# Side-chain changes in a minibinder against a DUF4258 protein

The target is a bacterial protein containing a DUF4258 domain, and the binder is a helical minibinder of 92 residues.

Target sequence: MFEVIDFSVHLLLKIEILKSHDINISKEIIEDIVRFPDKIEMGYKGRQIAQKGFDETHVLRVIYETKPEKILVITVYPGRRSRYEKD

Starting binder: NIANETREIIRETRGVAKELRKLDPEIANQAEALLEAIGRGVDDMEGGAEEALASGNGAAQLATALFYLRILKIDAISLKTYLKTEIIIKNQ

Structure prediction before any mutation:
Amino acid sequence: MFEVIDFSVHLLLKIEILKSHDINISKEIIEDIVRFPDKIEMGYKGRQIAQKGFDETHVLRVIYETKPEKILVITVYPGRRSRYEKD
Amino acid sequence: NIANETREIIRETRGVAKELRKLDPEIANQAEALLEAIGRGVDDMEGGAEEALASGNGAAQLATALFYLRILKIDAISLKTYLKTEIIIKNQ
């Protein structure tokens, strides 16, 4: 079963800004991270952070809230693999 | 430098979010999550730039870190502007 994934207005705008800088982090990529993360962490005030490898040196970290009938994706930001995968 | 400039913008934007919380706590909550994400990104990209400089052959890594730092600064500025606009609208 798949859940409805919705995006904040600010995140939709951010995706377009990133595209204009040749960074193609699409809704489809973000949805894949939410559905099939490498790991999930607890974020600030009960939000979740889904993380997945993005390139050879980076992961993407996706902050979202789980609501009764949907997942609301708040934002996405990059991280260094050396910081988040050094177990 | 750009990381410290962005941290200053984050601090200012947290103040704006605090004002907005009285008018729309849900947007303020989302803004606080965004600000935390931007701050973590800044810390990590600054660390990546430092690693690249220390390695002596991390020119591509350094360029990537600096590029993301610029994007994170733009993100913080645009969020600050968005929140200030929301306060104006909510007070009408």

The target site combines a helix bearing His10, Lys14 and His21 with strands bearing Arg47, His58, Pro78 and Arg80. The binder meets it with its second and third helices. All structures and outcomes here are computational predictions, untested by experiment. Each round mutates the working design, meaning the best one so far, and is compared with it.

1. The Y68V variant is predicted to bind the target worse. Binder Tyr68, in helix 3, rests against target His58 and Pro78. Valine is probably too short to replace the ring, and the variant has no reliable docked position.

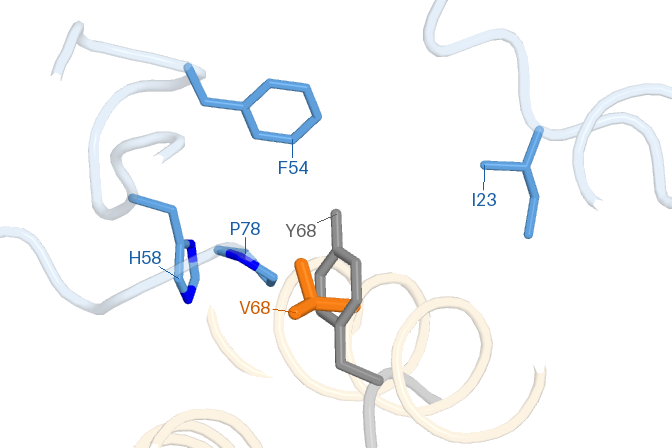
Y68V near target Phe54, His58 and Pro78, with the old side chain gray, the new one orange and target residues blue. The close-ups each come from a single predicted structure, whose polar contacts are dashed; the text follows the consensus of the predictions, so the two can differ.

2. Swapped into the working design, D43Y and D75A impair predicted binding. Binder Asp43 in helix 2 only grazes target Arg83, whereas Asp75 in helix 3 forms a salt bridge with target Lys14. Losing that charge pair is a plausible cause, but the mutations are not separated and the new complex is uncertain.

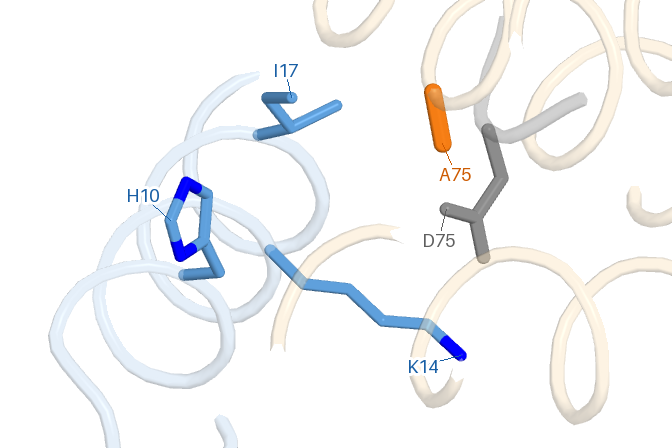
D75A beside target His10, Lys14 and Ile17.

3. In terms of computed binding, N29Q with M45Q is a step backward. In binder helix 2, Asn29 makes a backbone hydrogen bond to target Arg47, and Met45 lies against target Gly79. Polar glutamine may suit the latter spot poorly, though without a dependable model neither mutation can be singled out.

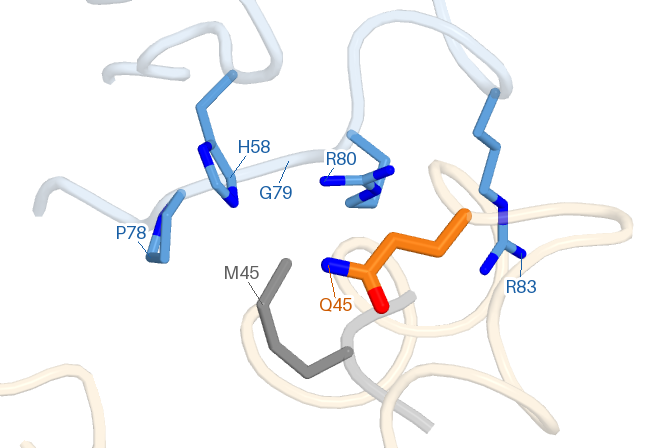
M45Q, overlaid on the earlier pose, near target His58, Gly79 and Arg80.

4. A37W is expected to make the binder neither tighter nor looser. Binder Ala37 in helix 2 touches target Tyr77, and tryptophan also reaches target Ile49 and Ile63. The loss of binder Asn29's hydrogen bond may offset this packing. The starting sequence remains the working design.

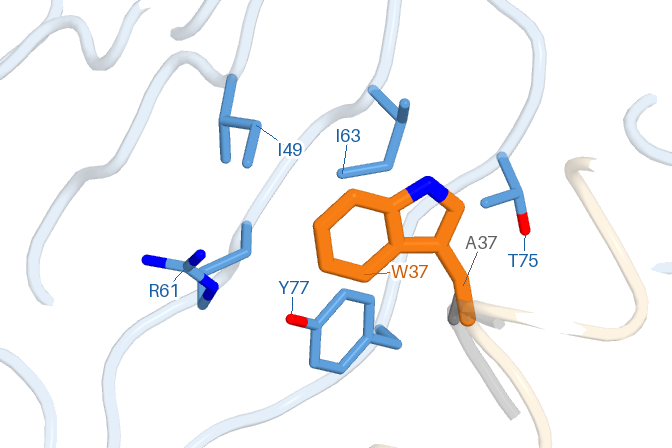
A37W among target Ile49, Ile63 and Tyr77.

5. Introducing R40D and I71W greatly raises predicted affinity, and both are carried forward. In binder helix 2, Arg40 sits marginally against the like-charged target Arg83, while Asp40 forms a salt bridge with it. In helix 3, Ile71 touches target His21, while Trp71 fills a hydrophobic patch of target Leu18, Ile23, Ile25, Phe54, Leu60 and Pro78. The binder also shifts on the target. Charge pairing and nonpolar burial could both contribute.

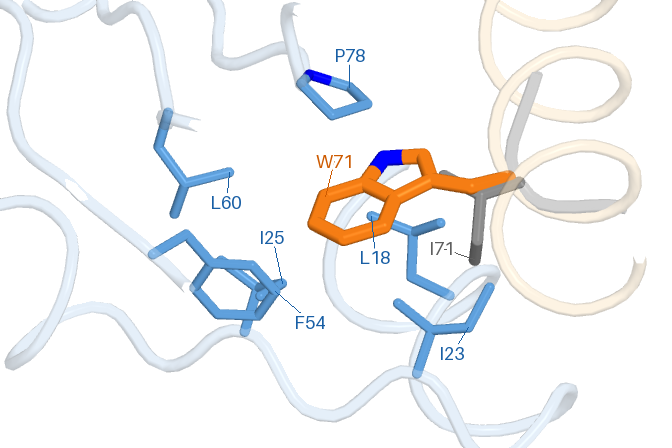
I71W, with the old binder overlaid on the new pose, among target Leu18, Ile23, Ile25, Phe54, Leu60 and Pro78.

6. As for D75Y, the binder ends up with far worse predicted binding. Tyrosine removes the charge that pairs binder Asp75 with target Lys14 and adds bulk, and no trustworthy complex emerges. Together with round 2, this suggests that the position needs its carboxylate.

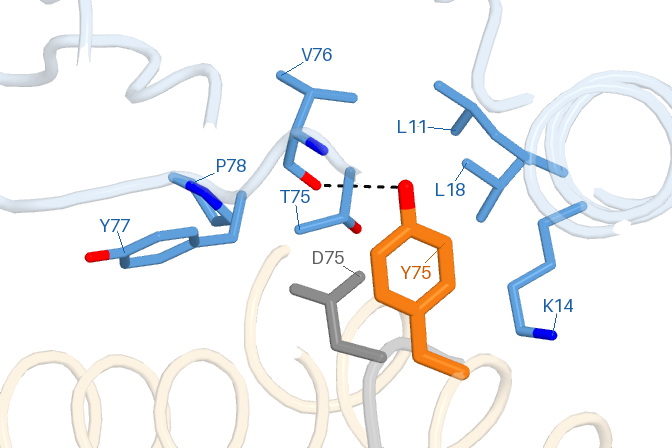
D75Y near target Lys14, Leu18 and Val76.

7. The D44Y variant is modelled as binding far worse. Binder Asp44 in helix 2 nestles against target Arg80. A small acid presumably suits this positive surface better than a large neutral ring, although the tyrosine cannot be placed with confidence.

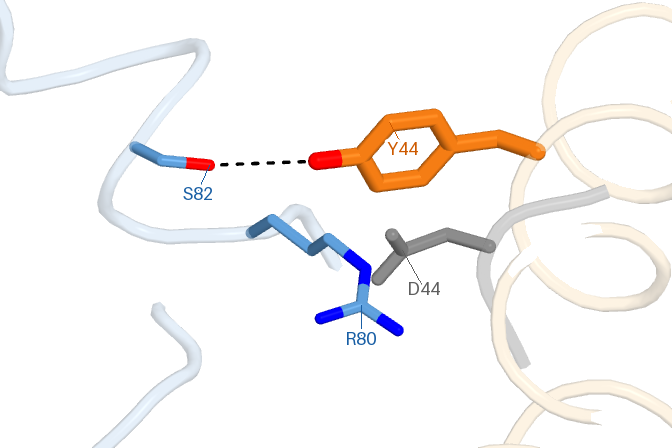
D44Y beside target Arg80 and Ser82.

8. Swapped into the working design, G47E boosts predicted binding and is kept. Binder Gly47 in helix 2 has no lasting target contact, but glutamate reaches target Arg80 and forms a salt bridge. Binder Asp44 also gains a hydrogen bond to that arginine's backbone. The added charge pair likely helps, and replacing glycine may steady the helix.

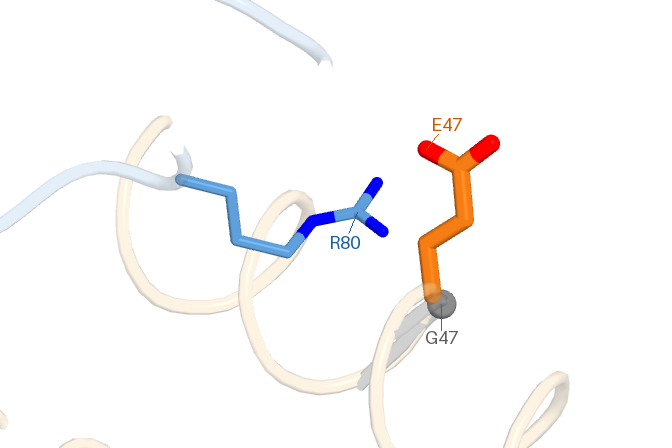
G47E beside target Arg80, with the old binder overlaid on the new pose.

9. In terms of predicted binding, Y68W is a step backward. Tryptophan keeps binder Tyr68's packing against target His58 and Pro78 and adds target Phe54, but gives up the hydrogen bond to target Asp55. Binder Trp71 also loses touch with target Leu60. Given round 1, tyrosine seems to offer both a suitable size and a useful hydroxyl.

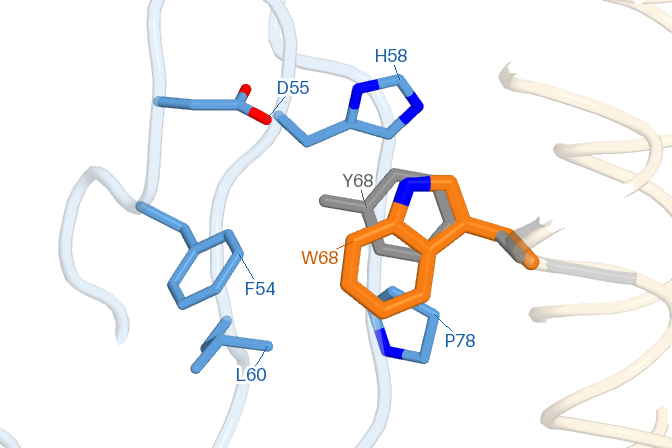
Y68W among target Phe54, Asp55, His58 and Pro78.

10. D44Y with T64A is expected to make the binder much looser. Binder Asp44 now forms salt bridges with target Arg80 and Arg83, and Thr64 in helix 3 leans on target His58. The variant's placement is unresolved. Round 7 suggests that D44Y could suffice for the loss, leaving the effect of T64A unknown.

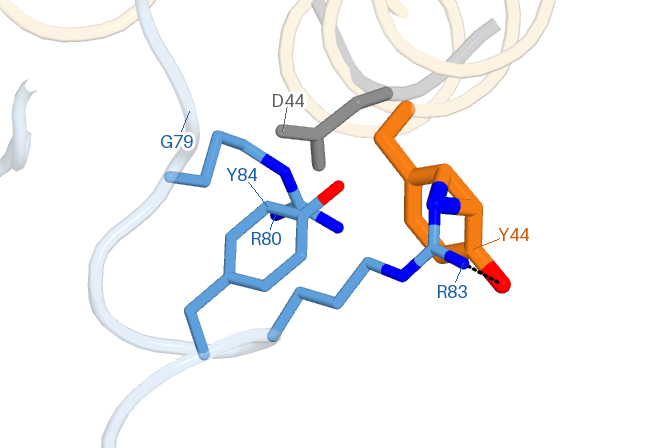
D44Y near target Arg80, Arg83 and Tyr84.

11. Introducing R70S leaves computed affinity about the same, and it is not kept. Binder Arg70 in helix 3 donates a hydrogen bond to the backbone of target His21, whereas serine makes no stable contact. That bond apparently contributes little.

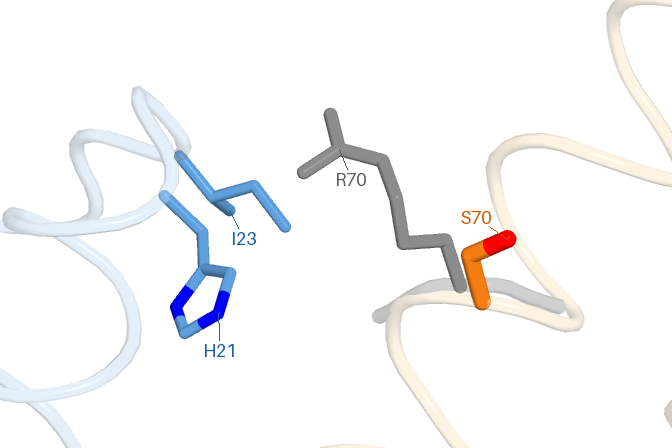
R70S beside target His21 and Ile23.

12. As for Q30V with R70I, the binder is predicted to bind worse. Binder position 30, in helix 2, only brushes target Ile74 and its surroundings with either side chain. Binder Ile70 loses the bond to target His21, but so does the tolerated serine of round 11. The contacts do not explain this result.

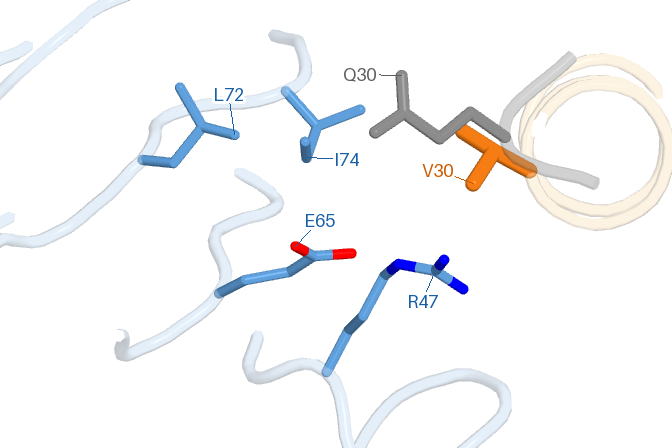
Q30V near target Arg47, Glu65, Leu72 and Ile74.

13. The variant with E47W and Y82L is computed to bind far worse. Binder Trp47 still lies against target Arg80 but cannot form the salt bridge. In helix 3, binder Tyr82 covers target Val9 and His10, while leucine reaches only His10. The lost charge fits round 8, though the reduced packing may also matter.

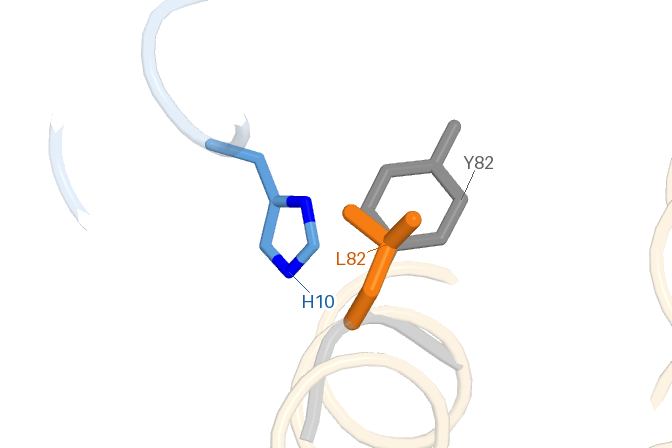
Y82L beside target His10, with the old binder overlaid on the new pose.

14. Swapped into the working design, L34T greatly boosts predicted binding and is carried forward. Binder Leu34 in helix 2 contacts target Ile74 and Thr75, and threonine keeps only Thr75. Elsewhere, binder Gln30 and Ala33 settle against target Ile74 and Arg47, respectively, and binder Leu79 gains a backbone hydrogen bond to target His10. The smaller side chain may let both helices seat more closely.

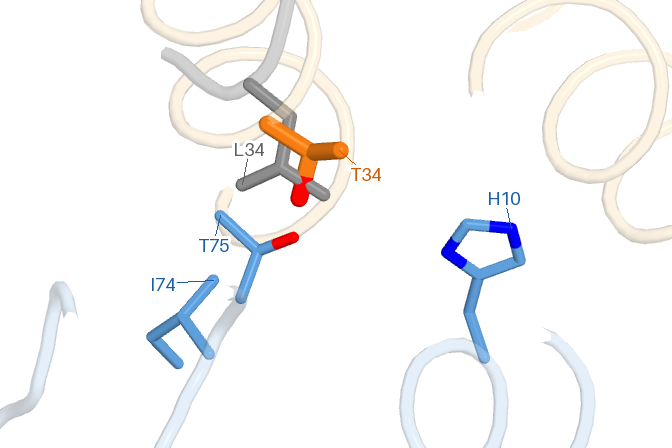
L34T among target His10, Ile74 and Thr75.

15. In terms of modelled binding, D44W with L72Y is a large step backward. Binder Trp44 touches target Thr57, His58 and Arg80 but forfeits aspartate's salt bridge and hydrogen bonds with Arg80. In helix 3, binder Tyr72 retains leucine's contact with target Pro78 and adds hydrogen bonds to that residue's backbone and to target His58. Losing Asp44 probably outweighs these additions.

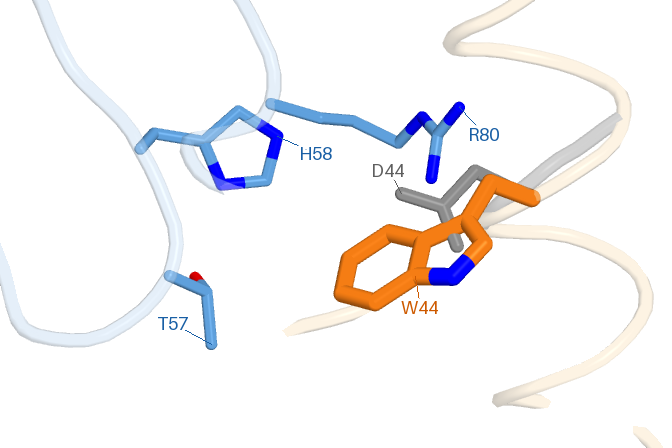
D44W near target Thr57, His58 and Arg80, with the old binder overlaid on the new pose.

16. D40E with W71L is expected to make the binder neither tighter nor looser. Binder Asp40 now makes only glancing contact, whereas Glu40 forms a salt bridge with target Arg61 and hydrogen bonds with target Tyr77 and Tyr84. Binder Leu71 retains only target Ile23 from tryptophan's hydrophobic patch. A gain and a loss may cancel, and neither mutation is kept.

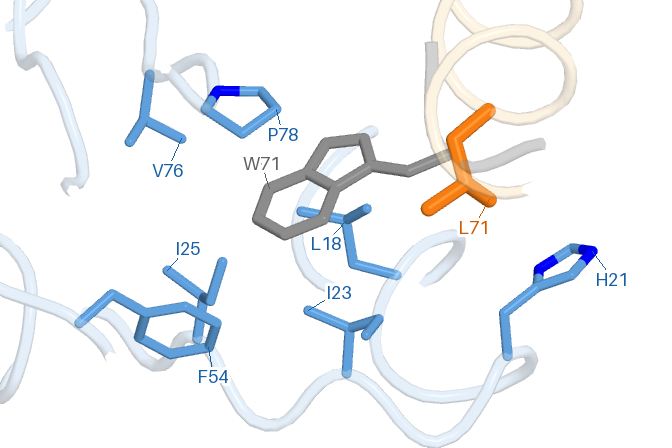
W71L among target Leu18, Ile23, Ile25 and Pro78.

17. Introducing T64H and I74W roughly preserves predicted affinity. Binder His64 keeps threonine's contact with target His58 and adds a hydrogen bond to target Thr57. In helix 3, binder Ile74 touches target Leu18 and His21, but tryptophan touches only His21. The changes may be individually minor or may offset each other, and the working design stands.

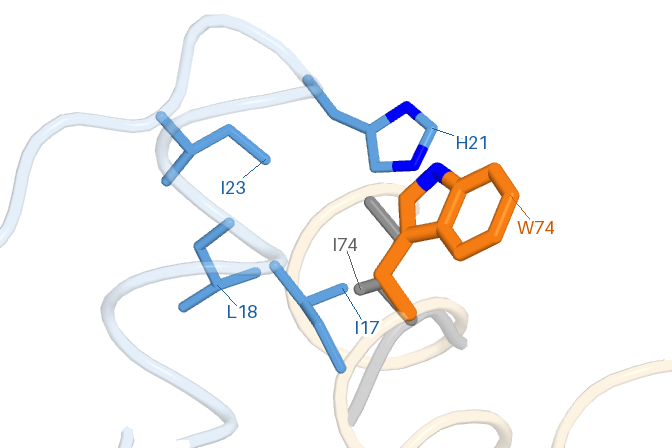
I74W near target Ile17, Leu18, His21 and Ile23.

The best design comes from round 14. It carries L34T, R40D, G47E and I71W and is predicted to bind far better than the start.

Final binder: NIANETREIIRETRGVAKELRKLDPEIANQAEATLEAIGDGVDDMEEGAEEALASGNGAAQLATALFYLRWLKIDAISLKTYLKTEIIIKNQ

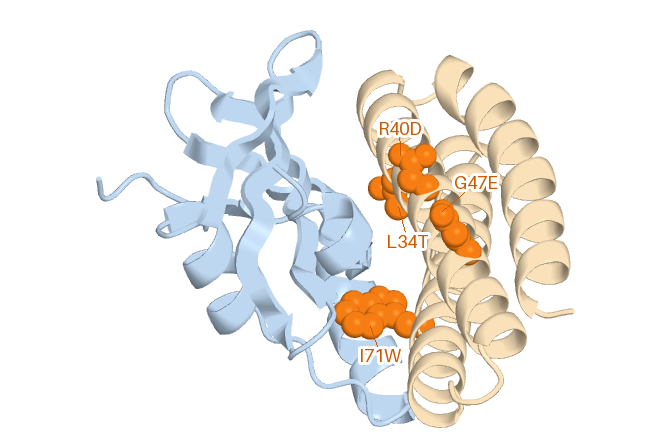
The final complex, with the target pale blue, the binder pale orange and the side chains changed by L34T, R40D, G47E and I71W as orange spheres.

The predictions favor a binder that meets this target's positive charges with acids: Asp44 and Glu47 against target Arg80, and Asp75 against target Lys14. They also favor tyrosine at binder position 68, which packs against target His58 and Pro78 while bonding to target Asp55, and compact threonine over leucine at position 34. Binder Trp71 covers the hydrophobic patch around target Ile23, but it is tested only alongside position 40, where an acid accompanies both favorable pairings: Asp40 with Trp71 and Glu40 with Leu71.

The predictions argue most strongly against replacing the acids at binder positions 44, 47 and 75 with aromatic rings, and they also disfavor valine or tryptophan at position 68. Extra bulk alone, as at position 37, brings no predicted gain.